The target is a polyketide cyclase from Cohnella.

Target sequence: MKFINSTIAEVSTEALWQAWADVPSWPQWDREIVEAKLEGPFAVGVSGGMKSAKGGVWSKFRIVGIDKAKGYSCIVPLPGGRLTFNRSFEKLNTGALRITHELDFTGLLGWLYAFIIGRPTNKIYPEMLQTFVELVQERDRKDGLPS

Starting minibinder sequence: GILTPEERAELRALLERARARHARTGGDPPPEPDEMTPEDRALIADVFDFLVRFARARGFPVPEEAVDEESRARRAPFFLPAVAQLAEIILAFQ

Modelled complex:
């Protein structure tokens, strides 16, 4: 079961990647996370952790795909299932980016995790994605300040 | 919370049964299907019954493989060690 949230933003791909790759900053826009860390560089095969705002439980994730032209993918192993989160962008003919964050719950109990994790998170995801865009825009503005 | 008080109490009872099993077995690999104890079979049955009832009570569609006895039987030995972690995850989303 998938939960897909998209927005359109006038931001550079460089600032977008800087915000995505800054894993410790994820709690600034993701209200479901109070702490996040990566156990190495932002690269395929590197593991990290996310501490849930709801009960303080650590979940492990692993970066499993990076395509600089499209986005990246991580997996979170769960008992009897899996969460894959996919984050991508598409350049529009206006020069803006369509930014998409997807949660994908699979496996025997994927339906259960979609219900208890996916649905509550999806309800607030449009607001979190708006906050994320504002942080990316701030990175772009700082790069242009001396102009 | 996503759980009623009654559901939380039932899930905690399932968690305590799963923890007691782990303490007795030391976290050993799951038994072969024909070597599972009656208590092991009852725990798995009670866990899936709880999950299905919990989801259906809220109008969430339950896939056929979650209620299929053959699918449950095939996965029961591998699922049994994970019951405690599953219960802890659901309880943490309170």
């Amino acid at each position: 079961m998938k939960f897909i949230n998209s927005t359109i933003a006038e931001v550079s791909t460089e600032a977008l990647w800087q915000a995505w790759a800054d894993v410790p900053s994820w709690p600034q826009w993701d209200r479901e996370i109070v702490e996040a860390k990566l156990e190495g560089p932002f690269a395929v095969g590197v593991s990290g952790g996310m501490k849930s705002a709801k009960g303080g439980v650590w979940s492990k994730f692993r970066i499993v795909g990076i395509d600089k032209a499209k986005g990246y993918s991580c997996i979170v192993p769960l008992p009897g299932g899996r969460l894959t989160f996919n984050r991508s962008f598409e350049k529009l003919n206006t020069g803006a980016l369509r930014i998409t964050h997807e949660l994908d719950f699979t496996g025997l109990l994927g339906w259960l995790y979609a219900f208890i994790i996916g649905r509550p998170t999806n309800k607030i995801y449009p607001e979190m994605l708006q906050t994320f865009v504002e942080l990316v825009q701030e990175r772009d503005r700082k790069d242009g300040l001396p102009s | 919370g996503i759980l009623t008080p009654e559901e939380r109490a039932e899930l905690r009872a399932l968690l305590e049964r799963a923890r007691a099993r782990h303490a007795r077995t030391g976290g050993d690999p799951p038994p072969e299907p024909d070597e599972m104890t009656p208590e092991d079979r009852a725990l798995i049955a009670d866990v899936f019954d709880f999950l299905v009832r919990f989801a259906r009570a809220r109008g969430f569609p339950v896939p056929e493989e979650a209620v299929d006895e053959e699918s449950r039987a095939r996965r029961a030995p591998f699922f049994l060690p994970a019951v405690a972690q599953l219960a802890e995850i659901i309880l943490a989303f309170q």

All structures and binding effects described here are computed predictions, which only experiments could confirm.

## Round 1: R58E and E65W

The binder receives R58E in helix 2 and E65W in the following loop, and it ranks level with the starting design. Like the arginine before it, E58 lies against target F115, and it adds a salt bridge to target R119. W65 keeps the glutamate's contact with target L108 and extends to L109. These additions bring no net predicted benefit, for reasons the contacts do not show. The starting design remains the parent, the best design so far, on which the next swap is made.

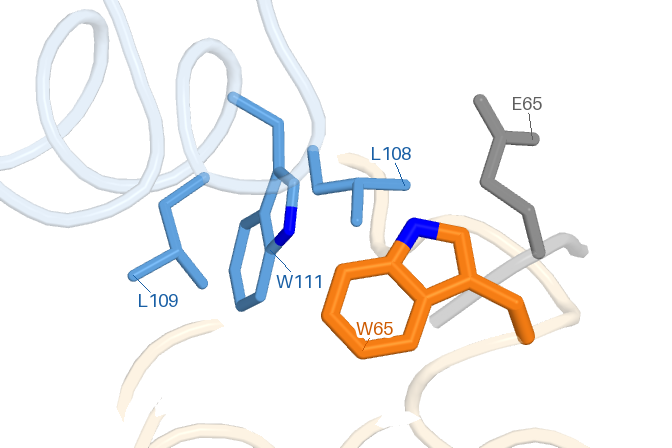
The E65W swap, with the old side chain in gray, the new one in orange, and target L108, L109 and W111 in blue. Here and below, any dashes link polar atoms that lie close in one sampled model; some don't hold up in repeat predictions, and the text doesn't count them.

## Round 2: L86A

Shortening a helix 3 side chain with L86A leaves the ranking essentially unchanged. The leucine rests on target L109 and Y113, whereas alanine only grazes these residues and P79. Elsewhere, binder I2, I90 and F93 pick up target F115, L112 and K54, respectively, while binder A66 loses target W111. The new contacts may compensate for the smaller side chain. The parent keeps its leucine.

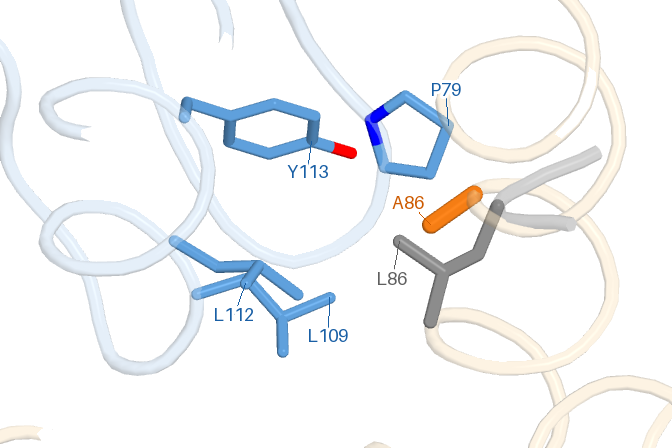
L86A on the binder, shown with target P79, L109, L112 and Y113.

## Round 3: F54Y

The predicted effect of F54Y, in helix 2, is neutral. Phenylalanine spans L112, F115 and I116 on a target helix, but tyrosine retains only F115. An added hydroxyl may sit less easily on this nonpolar surface, although the narrower contact carries no evident cost. The swap is not carried forward.

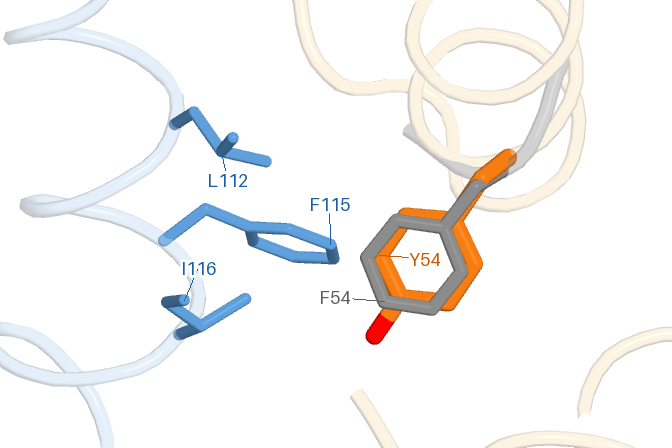
The F54Y swap beside target L112, F115 and I116.

## Round 4: L3F and A66P

With two loop swaps, L3F and A66P, the design comes out far behind in the prediction. In the parent, binder L3 has no consistent target partner, and A66 lies against target W111. The variant cannot be placed reliably on the target, so its contacts are unknown. Proline could restrict the loop backbone, or phenylalanine could disturb the binder's N-terminal region, but the two effects cannot be separated. Both swaps are dropped.

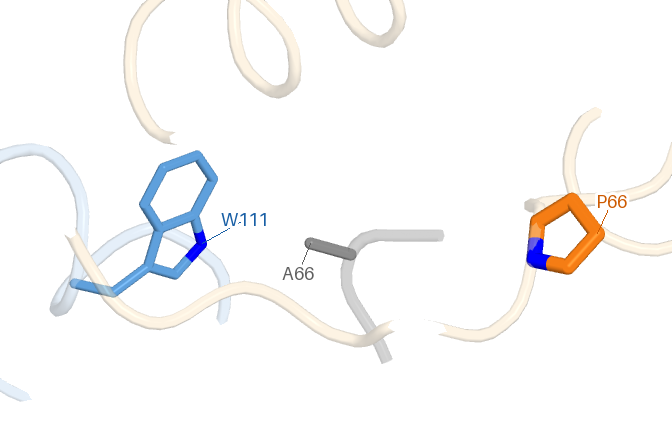
A66P and target W111, with the variant superimposed on the parent's pose.

## Round 5: I90N

The I90N variant, altered in helix 3, ranks worse than the parent. Isoleucine makes only glancing contact with target L112 and I116, yet with asparagine the prediction settles on no dependable binding arrangement. A polar amide is probably a poor match for these hydrophobic neighbors, and asparagine is also less favorable within a helix. I90 is retained.

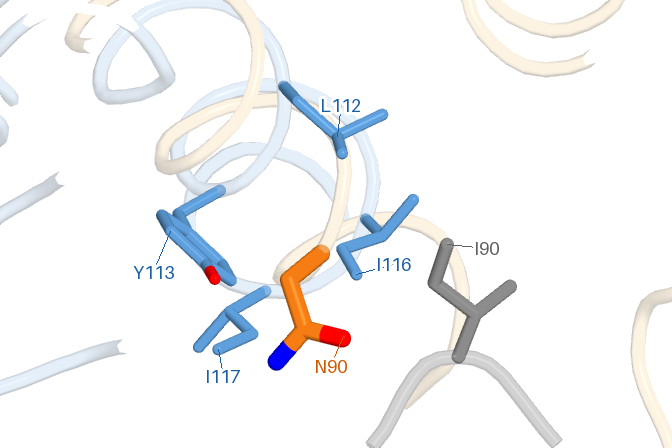
I90N overlaid on the parent's pose, with target L112, Y113, I116 and I117.

## Round 6: F79L

The helix 3 swap F79L comes out ahead in the prediction. Binder F79 sits against target L109, while the smaller leucine only brushes it, so added contact does not explain the gain. One possibility is that leucine, which favors helices and remains hydrophobic, is easier to accommodate here than an aromatic ring. The F79L variant becomes the parent.

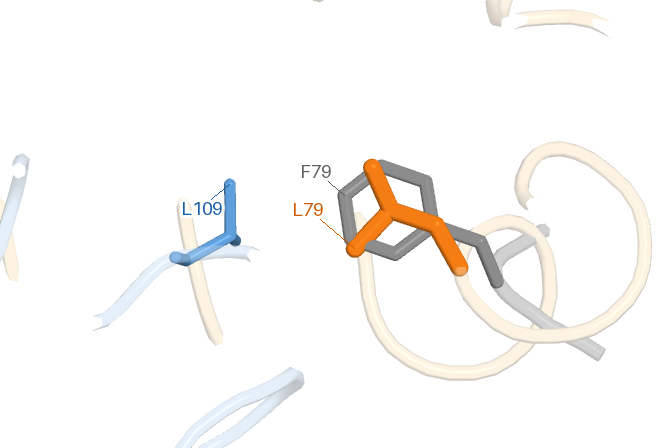
The binder's F79L swap next to target L109.

## Round 7: F54W

Enlarging the helix 2 aromatic residue with F54W makes no appreciable difference to the ranking. Tryptophan covers the same target residues as phenylalanine, namely L112, F115 and I116. Binder L79 also gains target L108, and binder F93 gains target I116. Together with round 3, this suggests that position 54 tolerates different aromatic rings without a clear preference. The parent keeps F54.

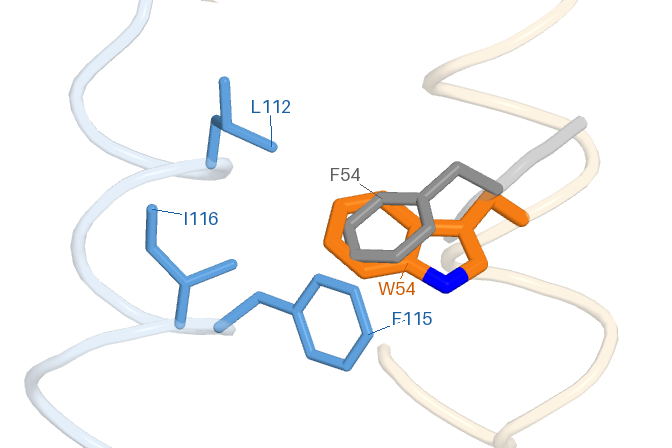
F54W shown against target L112, F115 and I116.

## Round 8: A82I

A design carrying A82I in helix 3 is equivalent to the parent by the score. Alanine and isoleucine both meet target P79, so the extra bulk finds no new partner. Farther away, binder R58 gains a backbone hydrogen bond with target R119, and binder L79 reaches target L108, without a net predicted advantage. Alanine appears sufficient and stays in place.

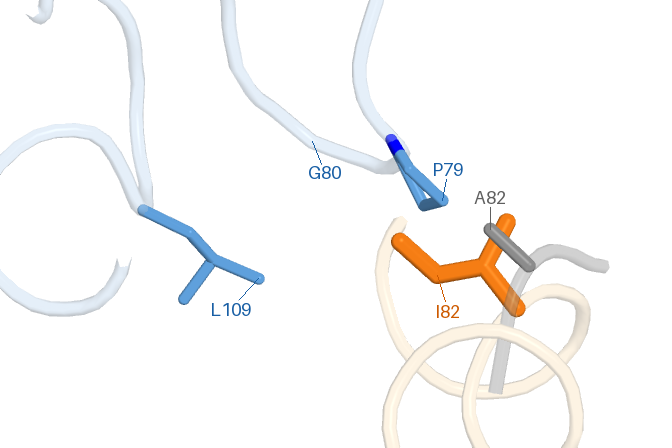
The A82I swap with target P79, G80 and L109.

## Round 9: F60L and Q85R

F60L, in the loop after helix 2, is combined with Q85R in helix 3, and the predicted effect is strongly positive. Binder F60 touches target M1, W111, F115 and R119, whereas leucine confines itself to W111 and F115. R85 preserves the glutamine's contact with target P79 and adds a hydrogen bond to the backbone of target W58, a strand residue.

The surrounding interface also adjusts. Binder L51 moves from target L112 to L109, binder F54 exchanges target I116 for W111, binder I2 gains target F115, and binder A66 leaves target W111. The gain could reflect arginine's long reach as a hydrogen-bond donor, a better fit of leucine against two aromatic rings, or both, since neither swap is tested alone. Both pass into the new parent.

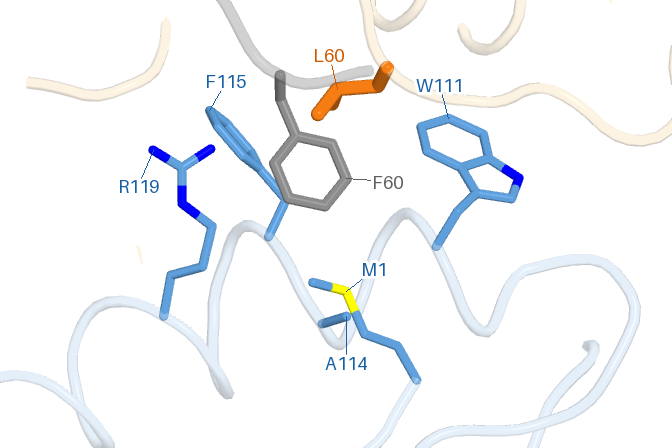
F60L with target M1, W111, A114, F115 and R119.

## Round 10: I90W

Placing tryptophan in helix 3 through I90W gives a design that is far inferior by the score. In the current parent, I90 rests on target L112. W90 instead meets target P79, and the binder adopts a different pose. The large ring probably cannot fit where isoleucine sits. Given the earlier asparagine result, this position seems to need both nonpolar character and moderate size, and the swap is discarded.

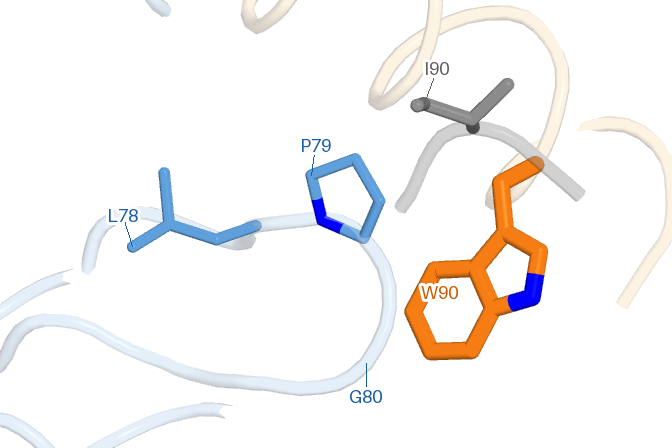
I90W near target L78, P79 and G80, with the parent binder superimposed on the new pose.

## Round 11: A55G

A55G removes a methyl group from helix 2, and the design ranks better. Alanine lies against target W111, which glycine scarcely reaches. However, binder P61 and V62 gain contacts with that tryptophan, and binder F48 gains target L108. Removing the methyl group may let the adjoining loop settle around W111, outweighing glycine's usual cost in a helix. A55G joins F79L, F60L and Q85R in the parent.

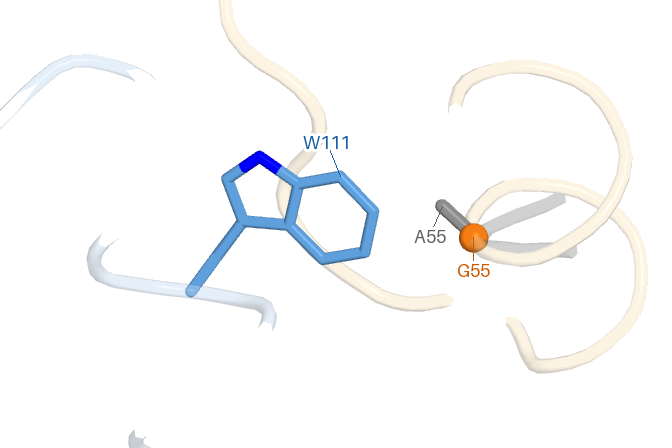
The A55G swap beside target W111.

## Round 12: A66P and V67F

The adjacent loop swaps A66P and V67F have a negative predicted effect. P66 makes fuller contact with target L108 than alanine does, and F67 reaches target L108 and L109, where valine has no lasting contact. In exchange, binder F54 loses target W111 and binder P63 loses target L108, which suggests that the local gains disrupt existing packing. A66P now appears in two unfavorable pairs, but its own contribution is not isolated. Neither swap is kept.

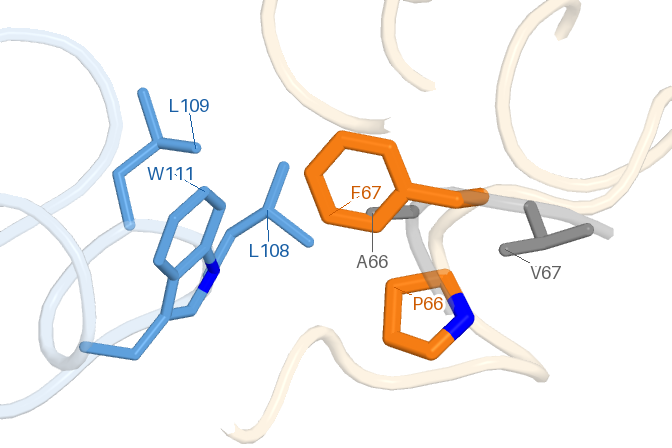
V67F and A66P together, with target L108, L109 and W111.

## Round 13: L60D

Introducing an acidic loop residue with L60D puts the design far behind the parent in the prediction. Aspartate forms a salt bridge with target R119 but gives up leucine's contacts with target W111 and F115. Binder F54 and P61 also lose W111. The ion pair apparently cannot replace the hydrophobic packing around these rings, and the parent is unchanged.

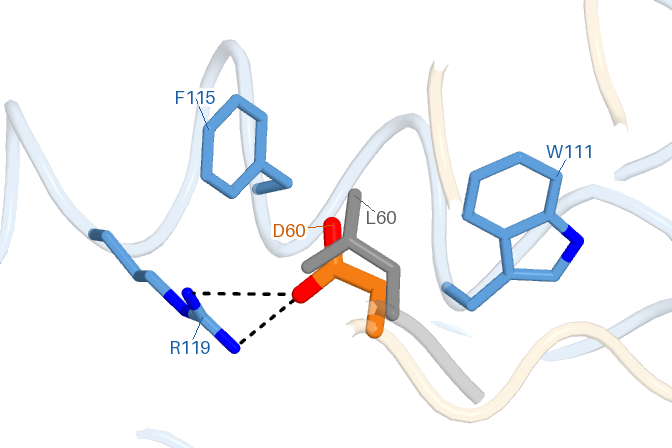
L60D shown with target W111, F115 and R119.

## Round 14: L60R

L60R places the opposite charge at the same loop position and ranks far worse. Arginine keeps leucine's contact with target F115, but loses W111 and brings a positive charge close to target R119. Binder P61 and V62 also part from W111, and binder P63 from target L108. Repulsion may contribute, but because both charges fare badly, lost nonpolar packing is the likelier shared cause. Leucine stays.

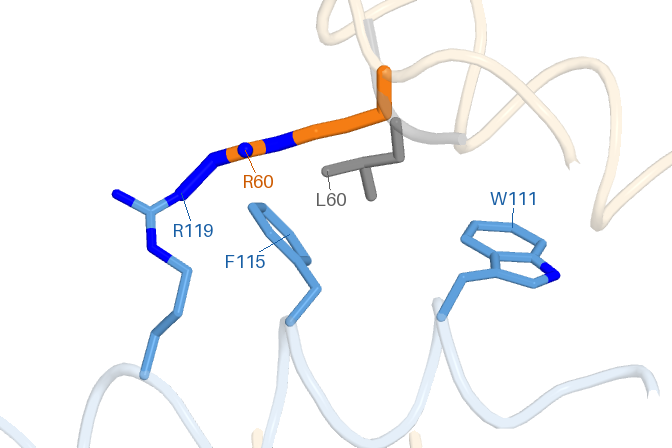
The L60R swap near target W111, F115 and R119.

## Round 15: P29R

The swap P29R, in an earlier binder loop, comes out about even with the parent. Neither proline nor arginine makes a persistent contact with the target, which is consistent with a position outside the interface. The swap is not adopted.

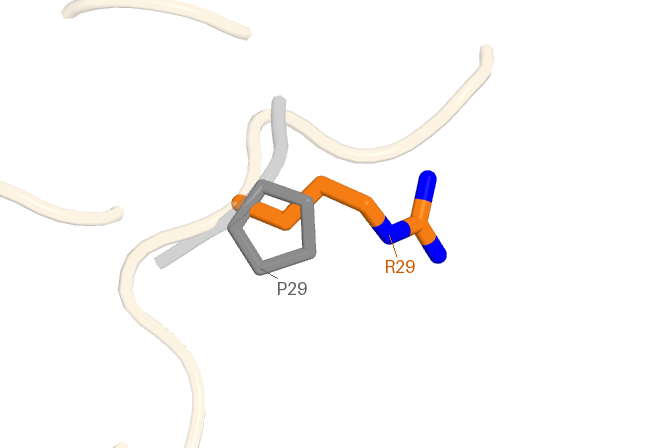
P29R on the binder, with no target residue near enough to be drawn.

## Round 16: L86E

For L86E in helix 3, the predicted effect is strongly negative. The parent's leucine sits among target P79, L109 and Y113, while the glutamate variant yields no trustworthy placement on the target. Alanine is tolerated here in round 2, albeit in an earlier parent, so the penalty more likely comes from burying a charge than from losing leucine's bulk. L86 is kept.

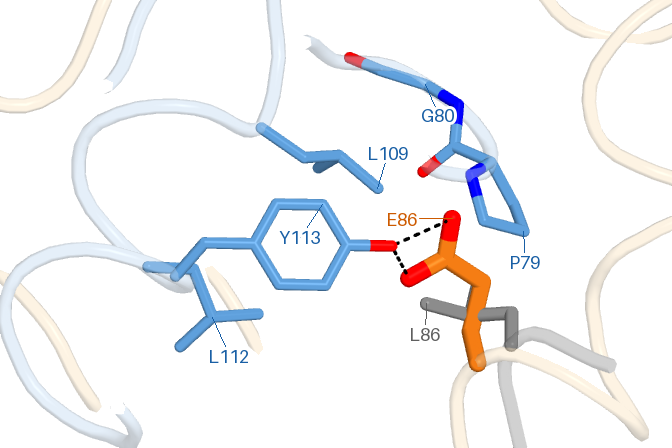
L86E with target P79, G80, L109, L112 and Y113.

## Round 17: L60Y

With L60Y, the loop again carries an aromatic ring, and the design is inferior by the score. Tyrosine touches target W111 and F115 as leucine does, but binder F54 and P61 lose W111, and binder P63 loses target L108. The larger ring seems to preserve its own packing at its neighbors' expense, which would fit a milder penalty than either charged residue incurs. The parent retains L60.

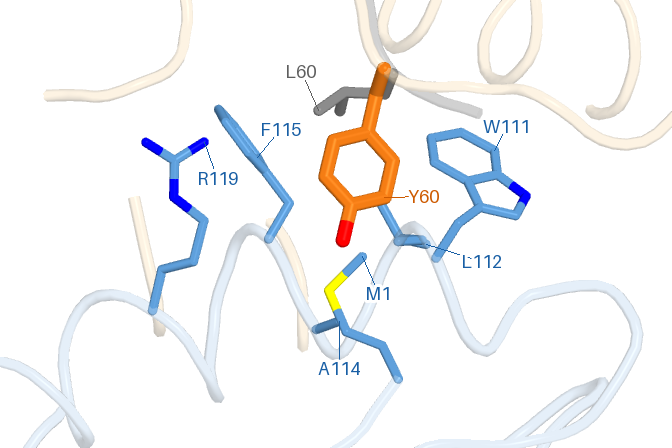
L60Y among target M1, W111, L112, A114, F115 and R119.

## Round 18: A66V

The loop swap A66V ranks on a par with the parent. Valine rests against target L108, which alanine only skims, and binder L51 gains target W111. Meanwhile, binder F48 and P63 lose L108, and binder F54 loses W111. The gains and losses plausibly cancel, and the swap is left out.

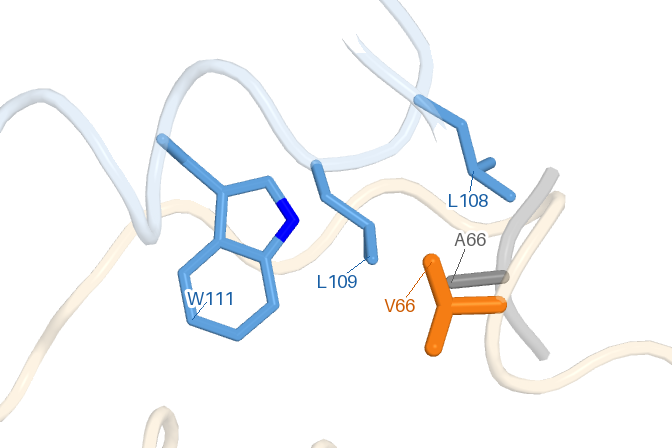
The A66V swap with target L108, L109 and W111.

## The final design and what the target favors

The best design is the parent established in round 11. It carries A55G, F60L, F79L and Q85R, and ranks far better than the starting design, with a confidently predicted interface.

Final sequence: GILTPEERAELRALLERARARHARTGGDPPPEPDEMTPEDRALIADVFDFLVRFGRARGLPVPEEAVDEESRARRAPFLLPAVARLAEIILAFQ

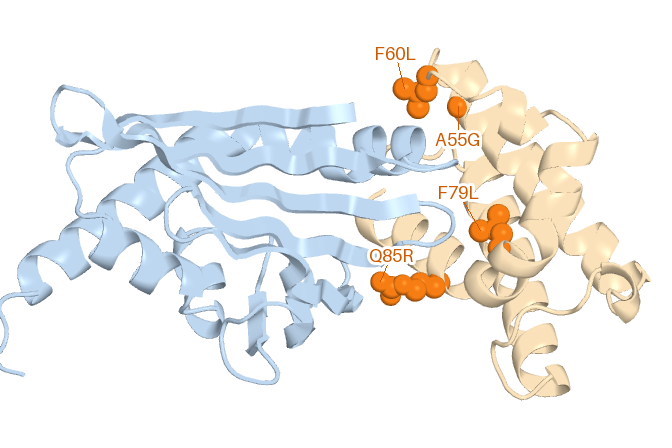
The whole final complex, with the target in pale blue, the binder in pale orange and the side chains that differ from the start as orange spheres.

The predictions favor a largely hydrophobic binder surface over two neighboring parts of the target. The first comprises target L108 and L109 and the helical residues W111, L112 and F115. It is covered by binder F48, L51, F54 and R58 from helix 2, the loop from L60 to P63, and R75 from helix 3. Leucine is the preferred residue among those tried at binder position 60, and glycine is preferred to alanine at 55, apparently because both let the loop fit around target W111. Position 54 accepts phenylalanine, tyrosine or tryptophan.

The second part, around target P79, Y113, I116 and I117, is met mainly by helix 3, with binder I2 alongside. Here the predictions favor uncharged, nonpolar side chains at binder position 86 and a medium-sized hydrophobic one at 90, supported by I89 and F93. Alanine suffices at binder position 82, and leucine ranks above phenylalanine at 79. Binder R85 supplies a modelled hydrogen bond to the target W58 backbone, although its benefit is seen only together with F60L.

The predictions disfavor charge or tyrosine at binder position 60, glutamate at 86, asparagine or tryptophan at 90, and both combinations containing proline at 66. Extra bulk or an added salt bridge does not by itself improve the ranking. The favored designs instead use side chains that fit the target's hydrophobic surface while leaving room for their neighbors to pack.